Redesigning a minibinder for an ABC transporter protein

The target is a putative branched-chain amino acid ABC transporter ATP-binding protein.

Target sequence: MTRSPDTDKPSGETSAPGTSSGAPVLEMTDVVIHYGRIQALHGISLRVDEGELVTLLGANGAGKSTTMRGISGLLKLSQGDIRFHGESITKLAPHERVSRGIIQVPEGRHIFPGMTVLENLDMGCYGRKFESKAAYSQALDQVFELFPRLKERRKQYGGNMSGGEQQMLAIGRGLMARPKLLLLDEPSMGLAPMVIQQIFSIIAQINAEGTTILLVEQNAQQALSRSDRGYILETGSILKEGPGRDLLVDDAVREAYLGVA

Starting binder: MTRKEILDEMEKLVDEMTRSDDNMLENVEKSQDYVDELRDMHPEDKELNENLFTFGYTLMMLGEGFERGRKKYMKVALKSLRETIEAMR

Structure prediction before any mutation:
């Protein structure tokens, strides 16, 4: 500490101090998570601002799902803190986080195969009541605009849908909860290339309509090209962060995820 | 406790939650503690840990459904919890 406070306040402070849209919607600080004796996250920090689409990119085993599960409260933190709209949620039960508007669409779809498409979508309302039948119908219509195939098949059982359609149903169900923060855990996993393109296009549209999204993915090209910002996760640590477009042309990212030098 | 003993206790909690709303959130919390214990005992068992995630996610739905008085959602969650326990045996 070698300088007076007056010399530490240059005019024209950074272009972004306090110019974001307020407190971050999500902020993780030095988060450590273990599975028994296995340390899966080694102190990661990241933030998601209101209206952003942020990608956490990593290979299998890098800690992507662990990060999502930590945010949802399905895994306990060993160290660090998670804040939602400036308030710590680290000690909240998972259902209390859902009450605040944190909605996860998990890996593996997790739809109810014995319920129809419409019934599955209705299950997304478990954590929030709509003000009226008209508000419910409006939310449902918005989901059907994003996913016209779900409307066409609204009376079919979820189990009779293709894998891509089941993924769309899982996302639609998440939207019925009217999330303040939507967590998408590898939504392109196991899908055909054309379906992957559809899923990422829909994710971009959901974000463009105002939904704040944290997206966990291994598909660098599709995820980063549509993201405001990204984080590169490797072996439980964040190695890089920056605008999605910058990460997409970064030499190390291209070598690791795009197959080119 | 052994994996079998833990799964037996989880099934008792699901049975209790199926029969009565009494102590629902306490029983959800106890069930989550058993999920954590199994996860810590078998951190490299991929199949078990995917089922434990499903169980924990469904407990989240049950707890919120209870707090909101959403009995239809609770019934679906309880059925899923029982099926997931059987998948872990």
């Amino acid at each position: 500490m070698t300088r007076s406070p007056d010399t530490d306040k240059p005019s024209g402070e950074t272009s972004a101090p306090g110019t974001s849209s307020g407190a971050p919607v999500l902020e993780m600080t030095d988060v450590v998570i273990h599975y028994g004796r296995i340390q899966a996250l080694h102190g990661i920090s990241l933030r998601v601002d209101e209206g952003e689409l942020v990608t956490l990119l990593g290979a299998n085993g890098a800690g992507k799902s662990t990060t999502m599960r930590g945010i949802s409260g399905l895994l306990k933190l060993s160290q660090g803190d998670i804040r939602f709209h400036g308030e710590s949620i680290t000690k909240l039960a998972p259902h209390e986080r859902v009450s605040r508007g944190i909605i996860q669409v998990p890996e593996g779809r997790h739809i109810f195969p014995g319920m129809t498409v419409l019934e599955n979508l209705d299950m997304g309302c478990y954590g929030r009541k709509f003000e009226s039948k008209a508000a419910y119908s409006q939310a449902l219509d918005q989901v059907f605009e994003l996913f016209p195939r779900l409307k066409e098949r609204r009376k079919q059982y979820g189990g009779n849908m293709s894998g891509g359609e089941q993924q769309m149903l899982a996302i639609g169900r998440g939207l019925m909860a009217r999330p303040k923060l939507l967590l998408l855990d590898e939504p392109s996993m196991g899908l055909a290339p054309m379906v992957i393109q559809q899923i990422f296009s829909i994710i971009a549209q959901i974000n463009a309509e105002g939904t704040t999204i944290l997206l966990v993915e291994q598909n660098a090209q599709q995820a980063l090209s549509r993201s405001d910002r990204g984080y590169i996760l490797e072996t439980g640590s964040i190695l890089k962060e920056g605008p999605g477009r910058d990460l997409l042309v970064d030499d190390a990212v291209r070598e690791a995820y795009l197959g080119v030098a | 406790m052994t994996r079998k003993e833990i799964l037996d206790e989880m099934e008792k909690l699901v049975d209790e939650m199926t029969r009565s709303d009494d102590n629902m959130l306490e029983n959800v919390e106890k069930s989550q503690d058993y999920v954590d214990e199994l996860r810590d005992m078998h951190p490299e068992d991929k199949e078990l840990n995917e089922n434990l995630f499903t169980f924990g996610y469904t407990l989240m739905m049950l707890g919120e459904g209870f707090e909101r008085g959403r009995k239809k959602y609770m019934k679906v969650a309880l059925k899923s919890l029982r099926e997931t326990i059987e998948a872990m045996r």

Every structure and binding outcome here is a computed prediction, with no affinity measurement behind it.

Step 1. The binder's Arg39, in helix 2, rests against the target's Tyr35 and Leu75. Does R39M leave binding increased, decreased or unchanged? Prediction: decreased. Met39 still meets Leu75 but loses Tyr35, which suggests that reaching the aromatic ring is the useful part of this position's job. The starting binder remains the parent sequence, on which the next swap is made.

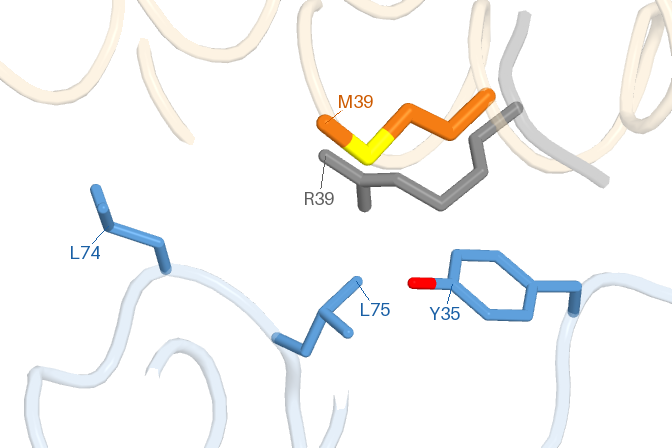
R39M, with the old side chain in gray, the new one in orange, and the target's Tyr35, Leu74 and Leu75 in blue. In every panel, a dashed line is a polar contact in that particular model; only those that persist from model to model count as bonds in the text.

Step 2. Arg70, in the binder's loop between helices 3 and 4, hydrogen-bonds to the backbone of the target's Cys125 and lies against Lys129. Is R70Y good or bad for binding? Prediction: bad. Tyr70 makes neither contact and only grazes the target's Met123. A stiff ring probably cannot reach the backbone as flexible arginine does, and the swap is dropped.

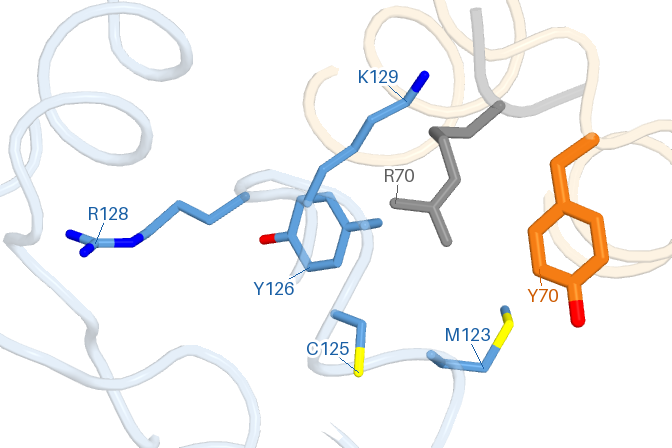
R70Y near the target's Met123, Cys125, Tyr126, Arg128 and Lys129.

Step 3. The binder's loop residue Pro43 touches the target's Tyr35 and Ile38. Its Tyr73, in helix 4, hydrogen-bonds to the side chain and backbone of the target's Asp122 and contacts Met123, Cys125 and Tyr126. Do P43R and Y73F give better affinity than the parent sequence has? Prediction: no, far poorer affinity. Arg43 keeps only Tyr35, Phe73 keeps only Met123, and the binder's Met61 comes away from the target's Tyr126. Contacts thin out at both sites, so neither swap can be blamed alone. Both are discarded.

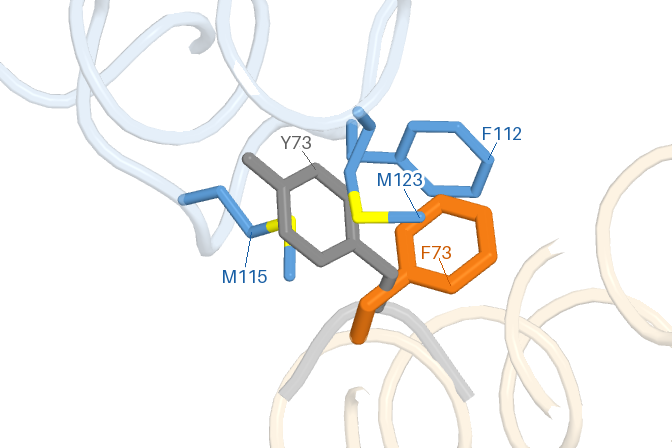
Y73F, with the old binder laid onto the new pose, near the target's Phe112, Met115 and Met123.

Step 4. The binder's Arg39 contacts the target's Tyr35 and Leu75, while Glu64, in helix 3, hydrogen-bonds to the target's Ser99 and touches Tyr126 and Gly127. Could R39I with E64Q give the binder a tighter hold? Prediction: yes, a tighter hold. Ile39 keeps Tyr35, the contact methionine lost, and Gln64 settles against the target's His95 and Val98. The binder's Lys72 gains a salt bridge to the target's Glu119, although its Arg70 loses the backbone hydrogen bond. Covering the ring and removing a charge near Val98 could each help, but their effects cannot be separated. Both swaps enter the parent sequence.

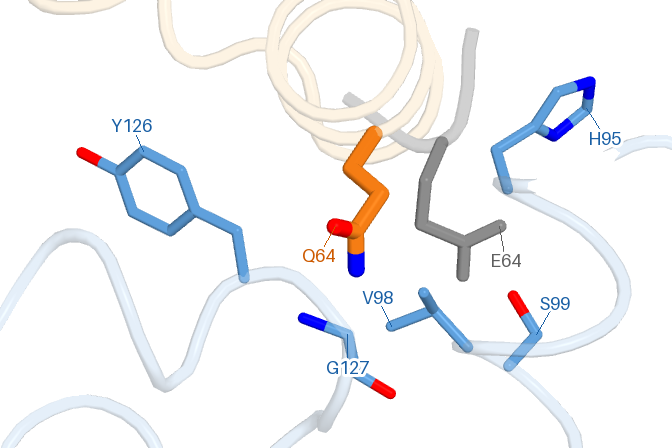
E64Q among the target's His95, Val98, Ser99, Tyr126 and Gly127.

Step 5. Gly65, in the binder's helix 3, has no side chain and only brushes the target's Tyr126. Is binding increased, decreased or unchanged by G65F? Prediction: increased. Phe65 sits against the target's Met123 and Tyr126, and its binder neighbors adjust: Met61 trades Met123 for Tyr126, and Val76 picks up Met123. The ring probably fills empty space over a hydrophobic patch, and replacing glycine may also steady the helix. The swap is carried forward.

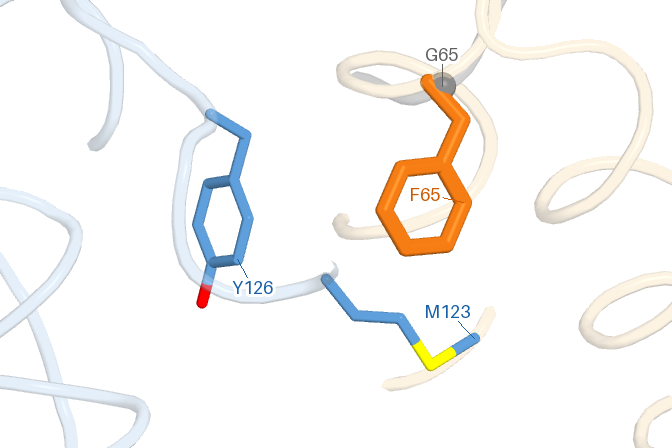
G65F beside the target's Met123 and Tyr126.

Step 6. In this parent sequence, Met61 of helix 3 touches the target's Phe112 and Tyr126. The binder's Gln64 now hydrogen-bonds to Ser99 beside His95 and Tyr126, and its Tyr73 bonds to Asp122 beside Met115 and Met123. Are M61I, Q64K and Y73R together good or bad for binding? Prediction: very bad. Ile61 loses Phe112, Lys64 keeps glutamine's contacts, and Arg73 forms a salt bridge with Asp122 but leaves Met115. Farther off, the binder's Tyr57 parts from the target's Leu74 and His110, and its Glu50 nears the target's like-charged Glu107. Lost packing and repulsion may outweigh the new bridge. None of these swaps is kept.

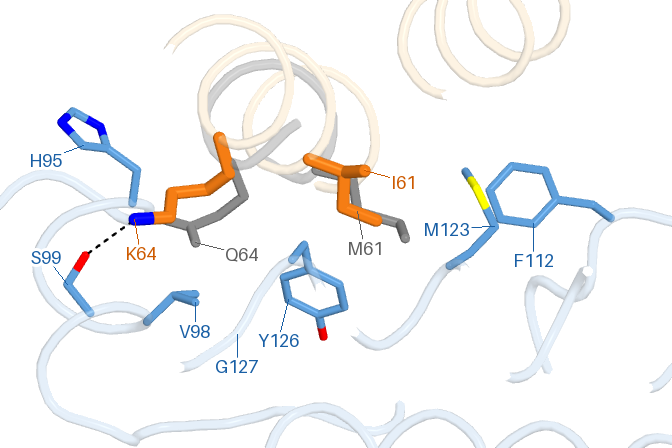
Q64K and M61I with target residues including His95, Ser99, Phe112 and Tyr126.

Step 7. The binder's Met61 and Tyr73 start with those same contacts, while Gly63 in helix 3 has no steady partner. Do M61N, G63S and Y73F improve on the parent sequence's affinity? Prediction: no, about equal affinity. Asn61 hardly reaches the target's Phe112, Ser63 meets His95, and Phe73 gives up its hydrogen bond while adding contact with Tyr126. Gains and losses may cancel, and the parent sequence stands.

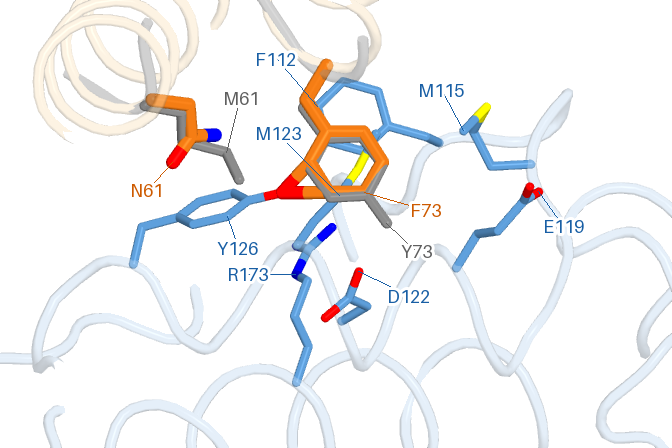
Y73F and M61N with target residues including Phe112, Met115, Asp122, Met123 and Tyr126.

Step 8. Phe53, in the binder's helix 3, nestles among the target's Arg69, Leu74, Pro106 and His110. In helix 4, Val76 covers the target's Phe112, Met115 and Met123, a turn from where Tyr73 meets Asp122. Could F53L, Y73F and V76L tighten the hold? Prediction: no, a much looser hold. Leu53 exchanges Pro106 and His110 for Leu75, Leu76 retains only Met115, and Phe73 keeps its packing without the hydrogen bond. The salt bridge from the binder's Glu50 to Arg69 also disappears. The leucines are still hydrophobic, so poor shape is a plausible cause, though neither is tested alone. All three swaps are dropped.

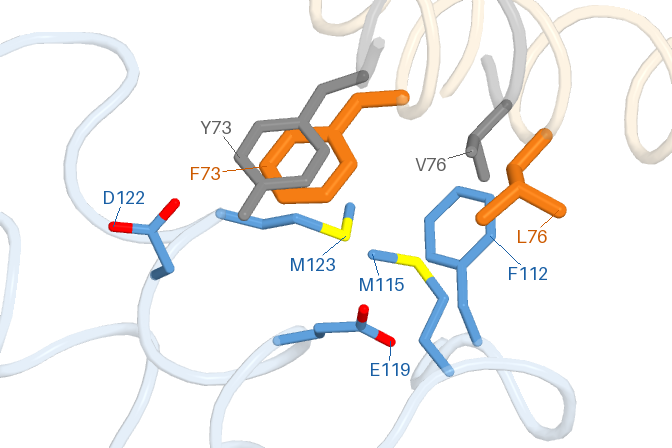
Y73F and V76L beside the target's Phe112, Met115, Glu119, Asp122 and Met123.

Step 9. Neither Gln32 in the binder's helix 2 nor Thr84 in helix 4 has a lasting target contact. Do Q32R and T84V increase binding, decrease it or leave it unchanged? Prediction: essentially unchanged. Arg32 hydrogen-bonds to the backbone of the target's Gly73 and leans on Pro94, while Val84 stays out of contact. The contacts do not explain why no gain follows, and the pair is set aside.

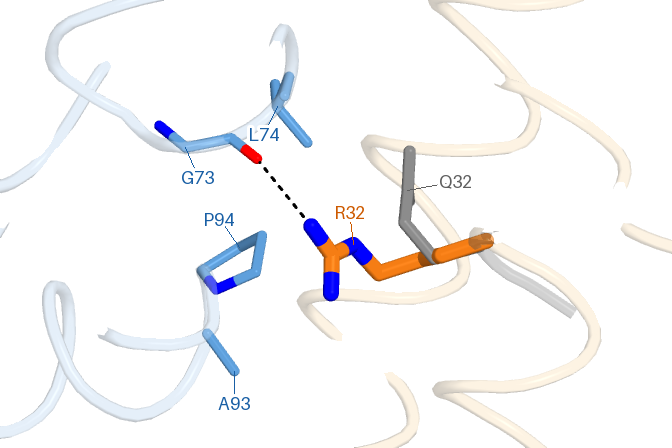
Q32R near the target's Gly73, Leu74, Ala93 and Pro94.

Step 10. His42, in the binder's loop after helix 2, has no consistent partner on the target. Good or bad for binding: H42F? Prediction: neither. Phe42 finds no partner either, which probably leaves its hydrophobic ring with nothing to contribute. His42 stays.

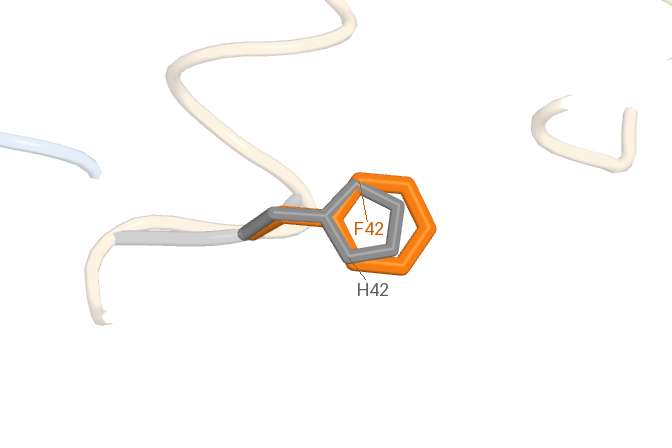
H42F, with no target residue close enough to be drawn.

Step 11. The binder's Tyr73 lies against the target's Met115, Asp122 and Met123, with a hydrogen bond to Asp122. Does Y73F alone give better affinity than the parent sequence has? Prediction: no, about the same affinity. Phe73 loses the bond but keeps the packing and adds the target's Cys125. The hydroxyl appears dispensable here, which points to the leucine swaps, or their combination with Y73F, as the trouble in step 8. Tyr73 is retained.

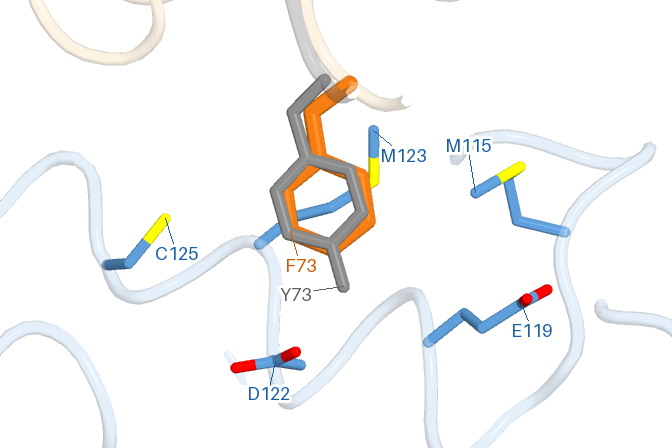
Y73F beside the target's Met115, Glu119, Asp122, Met123 and Cys125.

Step 12. The binder's Pro43 touches the target's Tyr35 and Ile38. Along helix 3, Thr54 hydrogen-bonds to the target's His110, and Arg68 rests on its Lys129. Could P43L, T54K and R68L give a firmer grip? Prediction: no, the grip stays similar. Leu43 loses steady contact, Lys54 touches His110 without the bond, and Leu68 adds the target's Tyr126. The binder's Phe53 also shifts from Pro106 toward Tyr35 and Leu75. New packing may offset what is lost, and the parent sequence is unchanged.

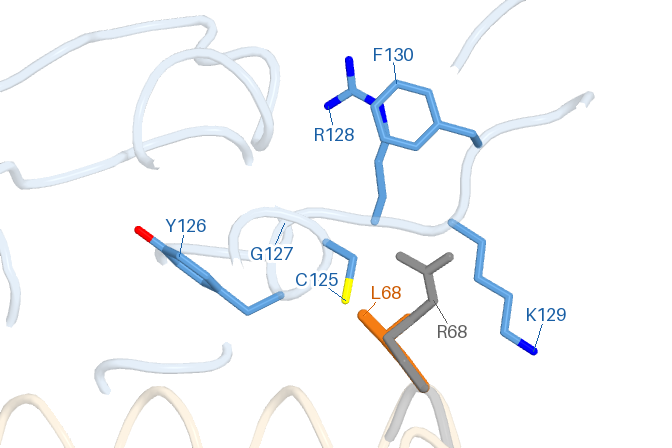
R68L beside the target's stretch from Cys125 to Phe130.

Step 13. The binder's Tyr73 still bonds to the target's Asp122 next to Met115 and Met123. With Y73W, does binding rise, fall or stay level? Prediction: it stays about level. Trp73 preserves those contacts and also reaches the target's Glu119. Tyrosine, phenylalanine and tryptophan fare alike, so an aromatic ring over the methionines may be all this site needs. The swap is not adopted.

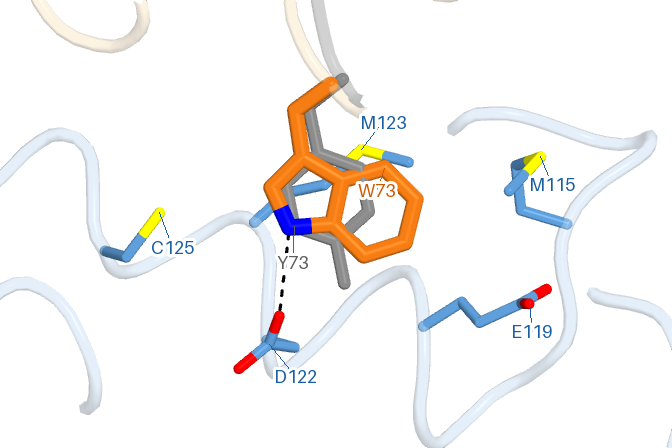
Y73W beside the target's Met115, Glu119, Asp122, Met123 and Cys125.

Step 14. Glu29, in the binder's helix 2, makes no steady contact, and Arg68 touches the target's Lys129. Are E29T and R68I good or bad for binding? Prediction: neither good nor bad. Thr29 remains unengaged, while Ile68 keeps Lys129 and adds the target's Tyr126, as leucine did. Position 68 seems not to require a charge, although it is never changed alone. Neither swap is carried forward.

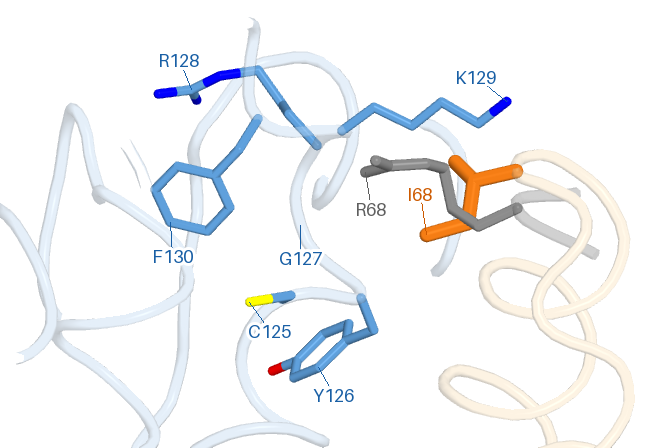
R68I beside the target's stretch from Cys125 to Phe130.

Step 15. In the parent sequence, Gln32 of helix 2 and Gly63 and Glu67 of helix 3 all lack stable target contacts. Do Q32R, G63A and E67K give the binder better affinity? Prediction: yes, better affinity. Arg32 again finds the target's Gly73 backbone and Pro94, Ala63 touches His95, and Lys67 hydrogen-bonds to His95 and Ser99. Since Q32R brought no gain alongside T84V, the helix 3 swaps are the likelier source, perhaps helped by alanine's preference for helices, but no swap is isolated. All three are kept.

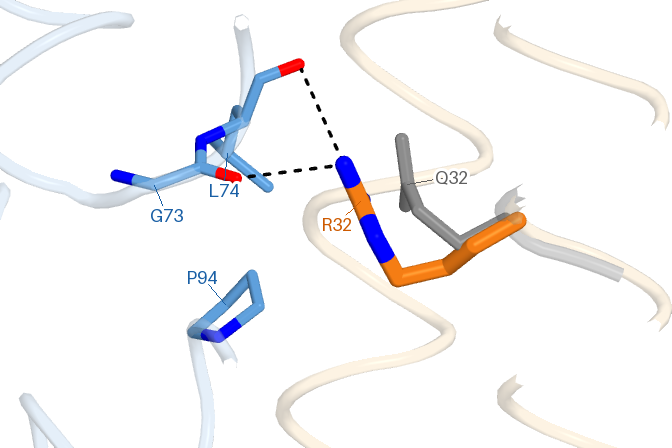
Q32R near the target's Gly73, Leu74 and Pro94.

The best design overall comes from step 15. It carries Q32R, R39I, G63A, E64Q, G65F and E67K, and is predicted to bind far better than the starting binder, with a confidently modelled interface.

Final binder: MTRKEILDEMEKLVDEMTRSDDNMLENVEKSRDYVDELIDMHPEDKELNENLFTFGYTLMMLAQFFKRGRKKYMKVALKSLRETIEAMR

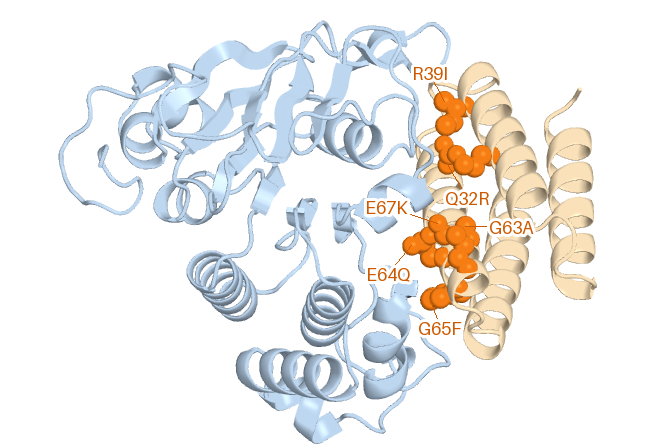
The final complex, with the target in pale blue, the binder in pale orange and the side chains that differ from the start as orange spheres.

So what does this target want? The predictions favor hydrophobic cover for its Phe112, Met115, Met123 and Tyr126, supplied by the binder's Met61, Phe65, Val76 and an aromatic residue at 73. Phe65 has the clearest support, since it helps as a lone swap. The binder's Phe53 and Tyr57 bring more rings to the patch around the target's Leu74, Pro106 and His110.

Around that core, the predictions favor a side chain at binder position 39 that reaches the target's Tyr35, as isoleucine does. Facing the target's His95 and Ser99, they favor a small alanine at 63, a neutral glutamine at 64 and a hydrogen-bonding lysine at 67, though all of these arrived with other swaps. In the final model, the binder's Asp36, Glu50, Arg70 and Lys72 add salt bridges to the target's Lys76, Arg69, Asp122 and Glu119, respectively.

The predictions argue against methionine at 39 and tyrosine at 70, and most strongly against combinations that pull side chains off the hydrophobic patches, even when a new salt bridge appears. They show little to gain from swapping one aromatic for another at 73, or from changes that stay out of the target's reach.